The target was the bacterial ribonuclease VapC: MRYVLDSSAIIAYLWDERGAAVTDSLLSDRSLQCYAHAINICEVYYHLLRHSSEEDAEAVLTALLEAGLLLRSDMDTGMWKQAARFKSLGRIALADCFCLALAKRLDATVVTADRHEFEPLVAQGDAQPILFIR

The starting binder was a nanobody: EVQLVESGGGLVQPGGSLRLSCAASGGTSRVRMMGWFRQAPGKEREFVAAIFLSSGGAAYADSVKGRFTISADNSKNTAYLQMNSLKPEDTAVYYCAKLGGPDNDDWGQGTLVTVSS

Folding the sequences together gives this model.
């Protein structure tokens, strides 16, 4: 089973916010494949920089990858056009549009804490399944 | 607040080994990631190693790769640092810390490791 995590799901895990146990269970299960787009990892990284040193932020990122989080940097024409199509549908942050586009490419479930942002897309039927951690 | 209790420091000869422990207790948040930093006399505090307690994903500073191993017991909220092939330049106060999450004062008191040449 494949999952694509947005930055909110990862941050909730790191900050032990409501829903963190859901993300923890996904990252700890060796039978699952958890992906994140580099754009969303950029958001995790700058969030860490706001609260700690760059050395700490690098350690956290390295440990996430060693835990099995699969980093994707897809930015080919098909990827960014798909992200643009999602962006055109509403008030979705561009970074989350790349999360959605990657999930569509991988036939994966999106994992997010941002119910308000993503829930309208469920009704439109073009997005992949969405697992809300809270 | 989370309390971090370090143990295992001491005096050891070059080439020797020590095992540090850090147990987390208290606080309202589950500790997801723990790490070790060290500060030698007259130097800046530097990162040593860190681990996610549940998954075991770990990161190491280049200066300790291959010699130090970090591990965890998630059921005990405890991280361990196995330090092998110790060198005089490893002499420092070693601090355990919670990594990730909001700004915090969640550092231990430190445990002294001395490697005498």
């Amino acid at each position: 089973m494949r999952y694509v995590l947005d930055s909110s799901a990862i941050i909730a895990y790191l900050w032990d916010e409501r829903g963190a146990a859901v993300t923890d269970s996904l990252l700890s299960d060796r039978s699952l494949q958890c992906y994140a787009h580099a754009i969303n990892i950029c958001e995790v990284y700058y969030h860490l920089l706001r609260h700690s040193s760059e050395e700490d932020a690098e350690a956290v990122l390295t440990a996430l990858l060693e835990a099995g989080l699969l980093l994707r940097s897809d930015m080919d024409t098909g990827m960014w056009k798909q992200a643009a199509r999602f962006k055109s549908l509403g008030r979705i942050a561009l970074a989350d549009c790349f999360c959605l586009a990657l999930a569509k490419r991988l036939d994966a479930t999106v994992v997010t804490a941002d119910r308000h942002e993503f829930e309208p897309l469920v009704a439109q039927g073009d997005a992949q399944p969405i697992l809300f951690i809270r | 607040e989370v309390q971090l209790v370090e143990s295992g420091g001491g005096l050891v000869q070059p080439g020797g080994s020590l095992r540090l422990s850090c147990a987390a207790s208290g606080g309202t948040s589950r500790v997801r990631m723990m790490g070790w930093f060290r500060q030698a006399p007259g130097k800046e505090r530097e990162f040593v190693a860190a681990i996610f307690l549940s998954s075991g994903g770990a990161a190491y500073a280049d200066s300790v790769k291959g010699r130090f191993t970090i591990s965890a017991d998630n059921s005990k909220n405890t991280a361990y640092l196995q330090m092998n092939s110790l060198k005089p330049e490893d002499t420092a106060v070693y601090y355990c810390a919670k990594l990730g999450g909001p700004d915090n004062d969640d550092w231990g008191q430190g445990t002294l490791v001395t490697v005498s040449s």

The site was mostly helical. On the target, Tyr13, Leu14, Trp15, Val60, Ala63 and Leu64 offered hydrophobic surface, with acidic residues such as Asp16, Asp24, Asp56 and Glu66 around them. The nanobody approached with all three CDR loops and a little of its framework. Numbering here runs sequentially along each chain and follows no antibody scheme. Every structure and outcome below was computed, and none was measured.

The first mutant changed serine 29 to alanine in CDR1 and glycine 101 to arginine in CDR3. Owing to this pair, the predicted complex weakened. Ser29 had rested against the target's Asp16, which alanine hardly reached. Arg101 settled against the target's Trp15 and the binder's Pro102 met His51, but the binder's Leu99 came away from Asp56. Either mutation could have been responsible, and the starting design remained the current lead.

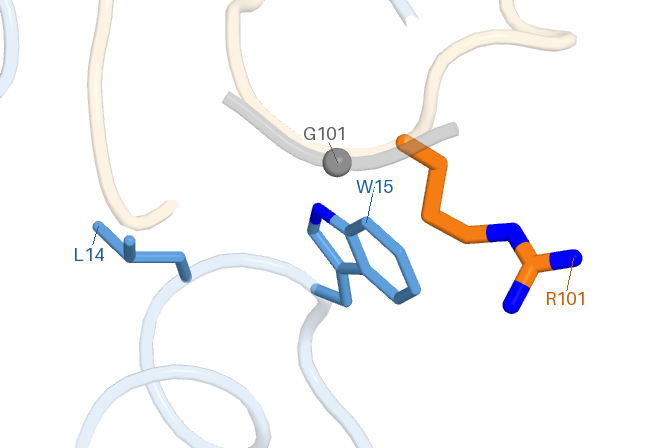
Glycine 101 to arginine near the target's Leu14 and Trp15, with the old side chain gray, the new one orange and target residues blue. Here and below, any dashes link polar atoms that lie close in one sampled model; the description keeps to bonds found in a majority of the models.

In the model, glycine 100 to serine appeared to leave the nanobody no better or worse at binding. The small CDR3 side chain lay against the target's Leu14, which glycine had only grazed, while the binder's Ser29 slipped off Asp16. The gain and loss may have cancelled, and the mutation was not kept.

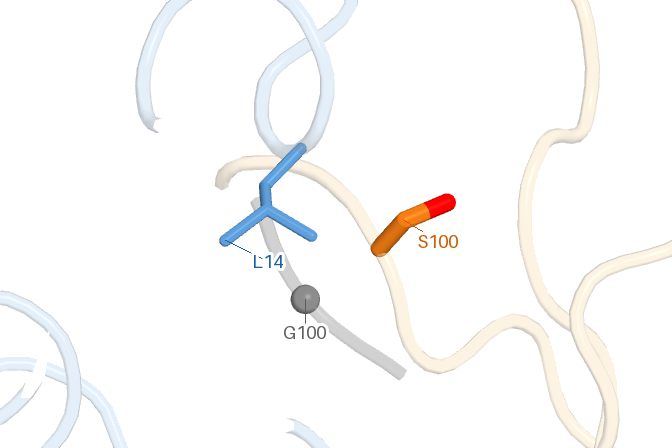
Glycine 100 to serine beside the target's Leu14.

When serine 29 to arginine and serine 55 to threonine were introduced together, the predicted complex was tighter. Arg29 kept the contact with the target's Asp16 and added hydrogen bonds to the backbone of Trp15 and Asp16, a natural role for a long hydrogen-bond donor. In CDR2, Thr55, a methyl group larger than serine, nestled against the target's Leu27 and Ala67. Its neighbour Ser54 traded a hydrogen bond to the target's Ser28 for one to Tyr13. Both mutations were carried into the current lead.

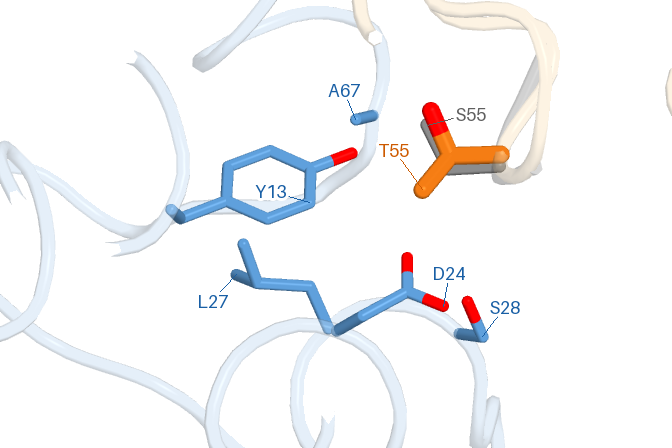
Serine 55 to threonine among the target's Tyr13, Asp24, Leu27, Ser28 and Ala67.

After valine 31 to isoleucine, the nanobody was predicted to bind more loosely. Neither side chain at this CDR1 position made lasting contact with the target, so the contacts did not explain the result. Valine stayed.

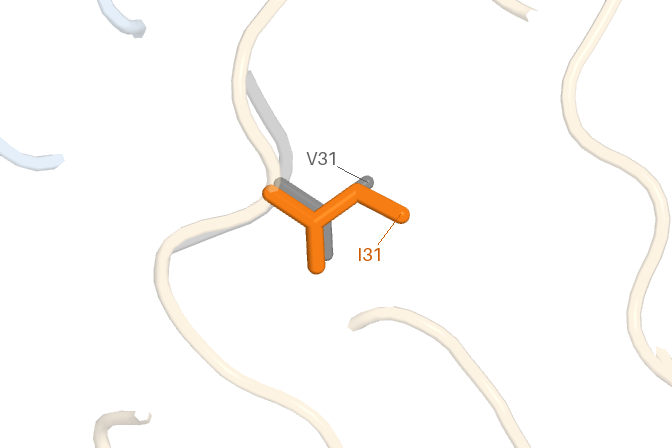
Valine 31 to isoleucine, with no target residue near enough to be drawn.

Consider next arginine 30 to asparagine with alanine 58 to tyrosine, which tended to leave predicted binding alone. Asn30 preserved the backbone hydrogen bond to the target's Asp16, an interaction that does not call for arginine's side chain. In CDR2, Tyr58 lay against the target's Glu66 and hydrogen-bonded to it, but the binder's Ser54 lost its bond to Tyr13. The current lead was unchanged.

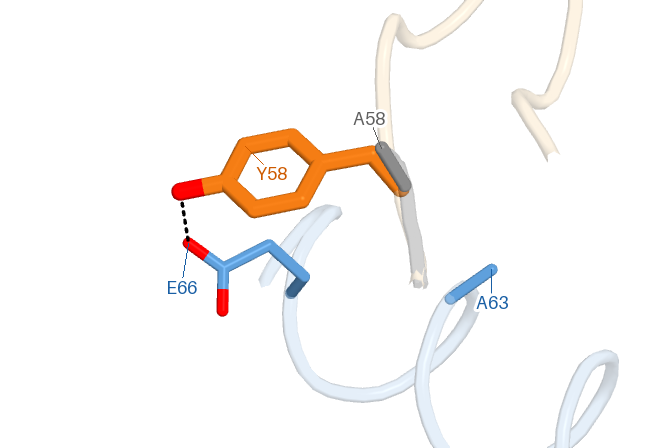
Alanine 58 to tyrosine near the target's Ala63 and Glu66.

Owing to arginine 29 to tryptophan, the modelled complex weakened. Tryptophan still leaned on the target's Asp16, but the hydrogen bonds to the backbone of Trp15 and Asp16 disappeared, as did the bond from the binder's Ser54 to Tyr13. Bulk alone seemed a poor substitute for arginine's flexible, charged tip, and Arg29 was retained.

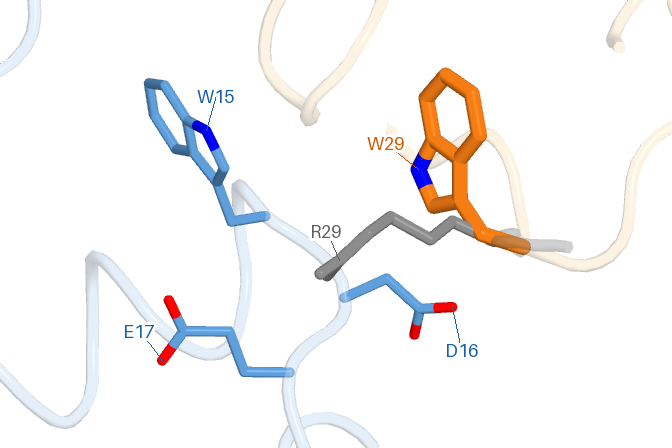
Arginine 29 to tryptophan beside the target's Trp15, Asp16 and Glu17.

In the model, arginine 29 to serine plus methionine 33 to alanine appeared to leave the nanobody worse at binding. Both mutations shortened CDR1 side chains. Serine lost the hydrogen bonds to the target's backbone and only skimmed Asp16, while alanine gave up methionine's hydrophobic contact with the target's Val60. The binder's Phe52 picked up Val60, apparently without making good the losses, and the pair was dropped.

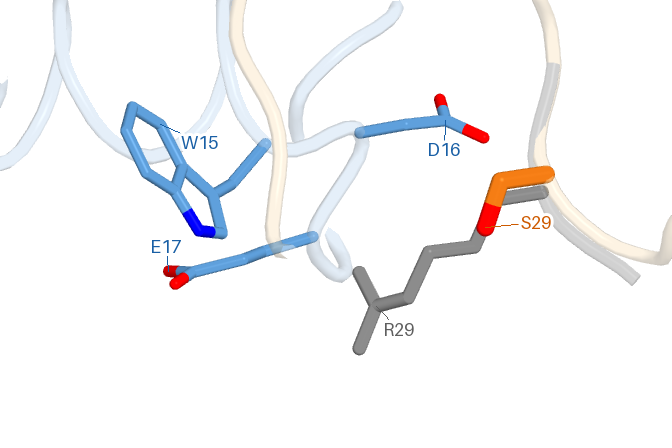
Arginine 29 to serine beside the target's Trp15, Asp16 and Glu17.

When glycine 57 to methionine and glycine 100 to phenylalanine were introduced, the predicted complex was far weaker. No reliable binding pose emerged, so there were no new contacts to read. Gly57 had sat just off the target's Ala63, Glu66 and Ala67, and Gly100 just off Leu14, Leu48 and Val60. Large side chains may not have fitted one or both gaps. The glycines stayed.

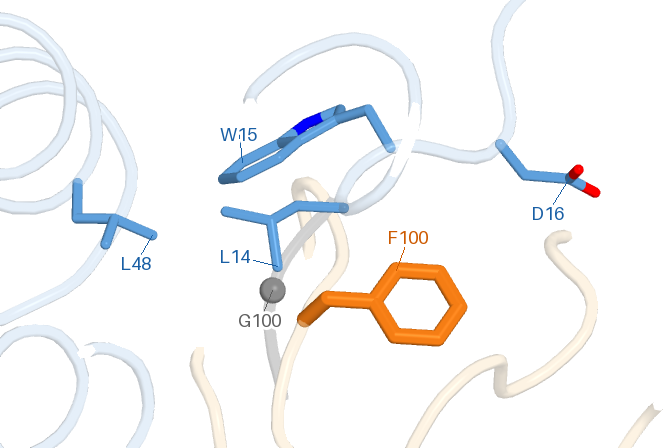
Glycine 100 to phenylalanine near the target's Leu14, Trp15, Asp16 and Leu48.

After methionine 33 to serine and threonine 55 to serine, the nanobody was expected to bind much more loosely. Ser33 no longer reached the target's Val60, and Ser55 held on to Ala67 but let go of Leu27. The binder's Ser54 also switched from the target's Tyr13 back to Ser28. Both mutations removed nonpolar carbon from hydrophobic contacts, a plausible cause, though their shares could not be separated. Neither was kept.

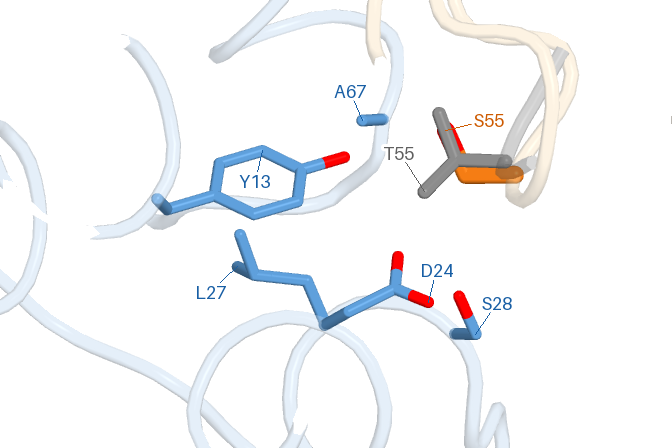
Threonine 55 to serine among the target's Tyr13, Asp24, Leu27, Ser28 and Ala67.

Then came alanine 58 to lysine with asparagine 104 to glycine, which tended to improve predicted binding. Lys58 formed a hydrogen bond involving backbone with the target's Glu66, and its positive charge may have suited that acidic spot. Asn104 had only brushed the target's His51, whereas Gly104 bonded to it backbone to backbone. Glycine's flexibility perhaps let CDR3 settle closer, since Gly100 and Gly101 also gained backbone hydrogen bonds, with the target's Trp15 and Ser52 respectively. Although the binder's Thr55 lost touch with Ala67, this mutant became the current lead, with the credit belonging to the pair.

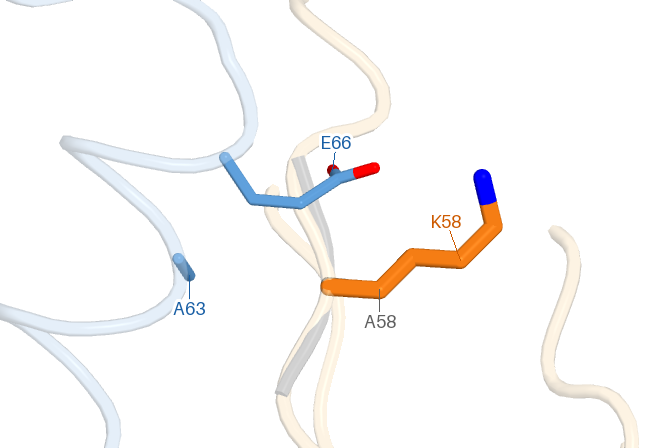
Alanine 58 to lysine near the target's Ala63 and Glu66.

Owing to phenylalanine 52 to lysine, the predicted complex weakened sharply, and the model found no pose it could trust. This CDR2 ring had lain against the target's Tyr13, Leu14, Ala63 and Leu64. Lysine would replace a broad nonpolar face with a charge that is costly to bury, which probably explained the result. Phe52 stayed.

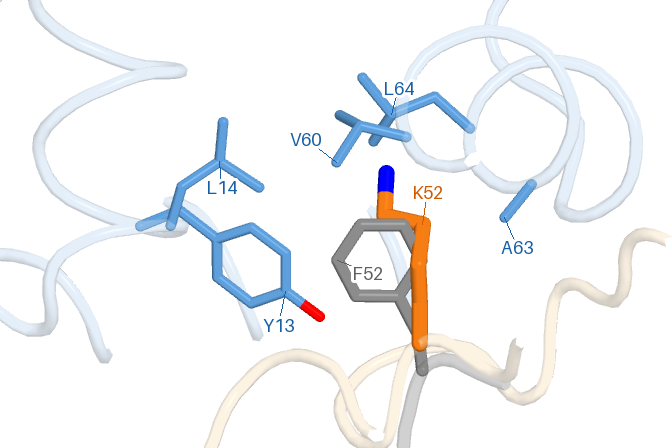
Phenylalanine 52 to lysine, with the mutant laid onto the earlier design's pose, among the target's Tyr13, Leu14, Val60, Ala63 and Leu64.

In the model, arginine 30 to lysine with glycine 57 to serine appeared to leave the nanobody far worse at binding. The pose shifted, Lys30 lost the backbone hydrogen bond to the target's Asp16, and Ser57 ended up loosely beside the target's Ser28. The binder's Thr55 and Lys58 also parted from Leu27 and Glu66. Position 30 had accepted asparagine in an earlier pair, which cast suspicion on position 57, but neither mutation was tested alone. Both were discarded.

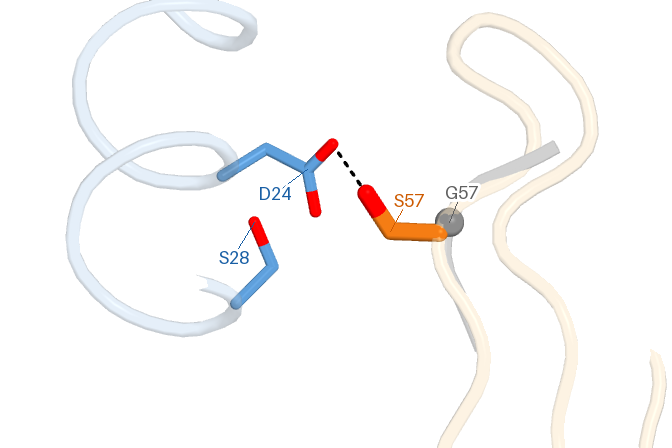
Glycine 57 to serine, with the old binder laid onto the new pose, near the target's Asp24 and Ser28.

When glycine 100 to aspartate was introduced, the modelled complex was much weaker. In the current lead, Gly100 made backbone hydrogen bonds with the target's Trp15 and Asp56. Aspartate lost them and made only glancing contact with Leu14, while the binder's Leu99 left Asp56 and Gly101 swapped its bond with Ser52 for one with Leu14. A negative charge was probably unwelcome between hydrophobic residues and the target's own Asp56, and it was not kept.

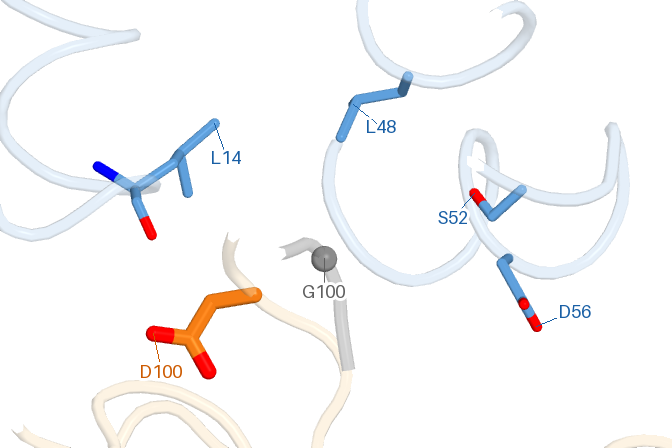
Glycine 100 to aspartate among the target's Leu14, Leu48, Ser52 and Asp56.

After arginine 32 to serine, the nanobody was predicted to bind far more loosely. From CDR1, Arg32 had lain along the target's Tyr13 and formed salt bridges with Asp16 and Asp24. Serine touched the target's Leu14 and hydrogen-bonded to its backbone, but a short, neutral side chain could not pair with those acids. The lost salt bridges were the likeliest cause, and arginine stayed.

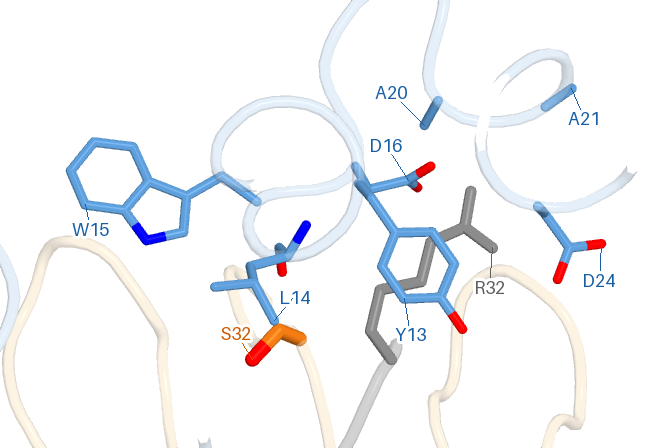
Arginine 32 to serine near the target's Tyr13, Leu14, Asp16 and Asp24.

Consider glycine 100 to alanine, which tended to improve predicted binding. Ala100 kept the backbone hydrogen bonds with the target's Trp15 and Asp56, while the binder's Arg32 gained contact with Leu14 and its Phe52 with Val60. The methyl group made no clear contact of its own, so it may have helped by steadying the loop without adding much bulk or any charge. The mutation was carried forward.

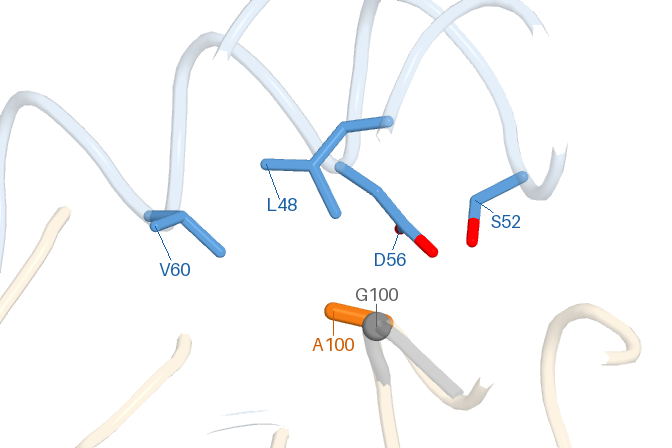
Glycine 100 to alanine among the target's Leu48, Ser52, Asp56 and Val60.

That mutant was the best design overall, with a confidently modelled interface and far better predicted binding than the start. It carried Arg29, Thr55, Lys58, Ala100 and Gly104: EVQLVESGGGLVQPGGSLRLSCAASGGTRRVRMMGWFRQAPGKEREFVAAIFLSTGGKAYADSVKGRFTISADNSKNTAYLQMNSLKPEDTAVYYCAKLAGPDGDDWGQGTLVTVSS

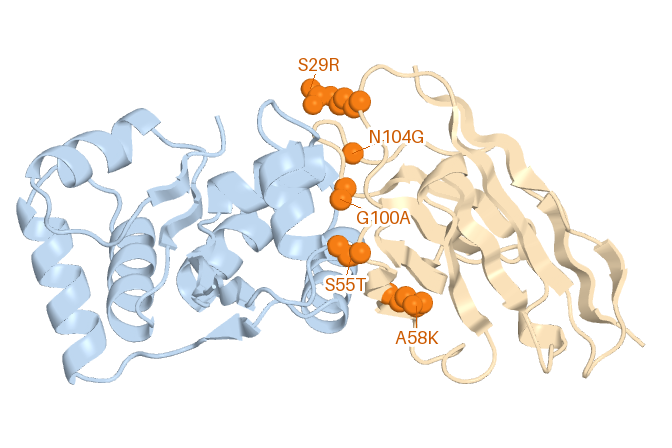
The whole final complex, with the target pale blue, the binder pale orange and side chains that differ from the start as orange spheres.

For this target, the predictions favored a hydrophobic centre flanked by positive charge. The clearest anchors were the binder's Phe52, an aromatic ring on the target's patch of Tyr13, Leu14, Val60, Ala63 and Leu64, and Arg32, bridging the target's Asp16 and Asp24. Arginine was also preferred at binder position 29, where it reached the target's backbone at Trp15. Paired mutations gave more tentative support to Met33 against the target's Val60, Thr55 against Leu27 and Lys58 beside Glu66. In CDR3, the model favored small, uncharged residues that allowed backbone hydrogen bonds, with alanine at 100 and probably glycine at 101 and 104.

The predictions argued against lysine in the hydrophobic patch, an acid at binder position 100, shortening Arg32 and enlarging Val31. Less certainly, they also disfavored bulk at 100, trimming Met33 and adding a side chain at Gly57.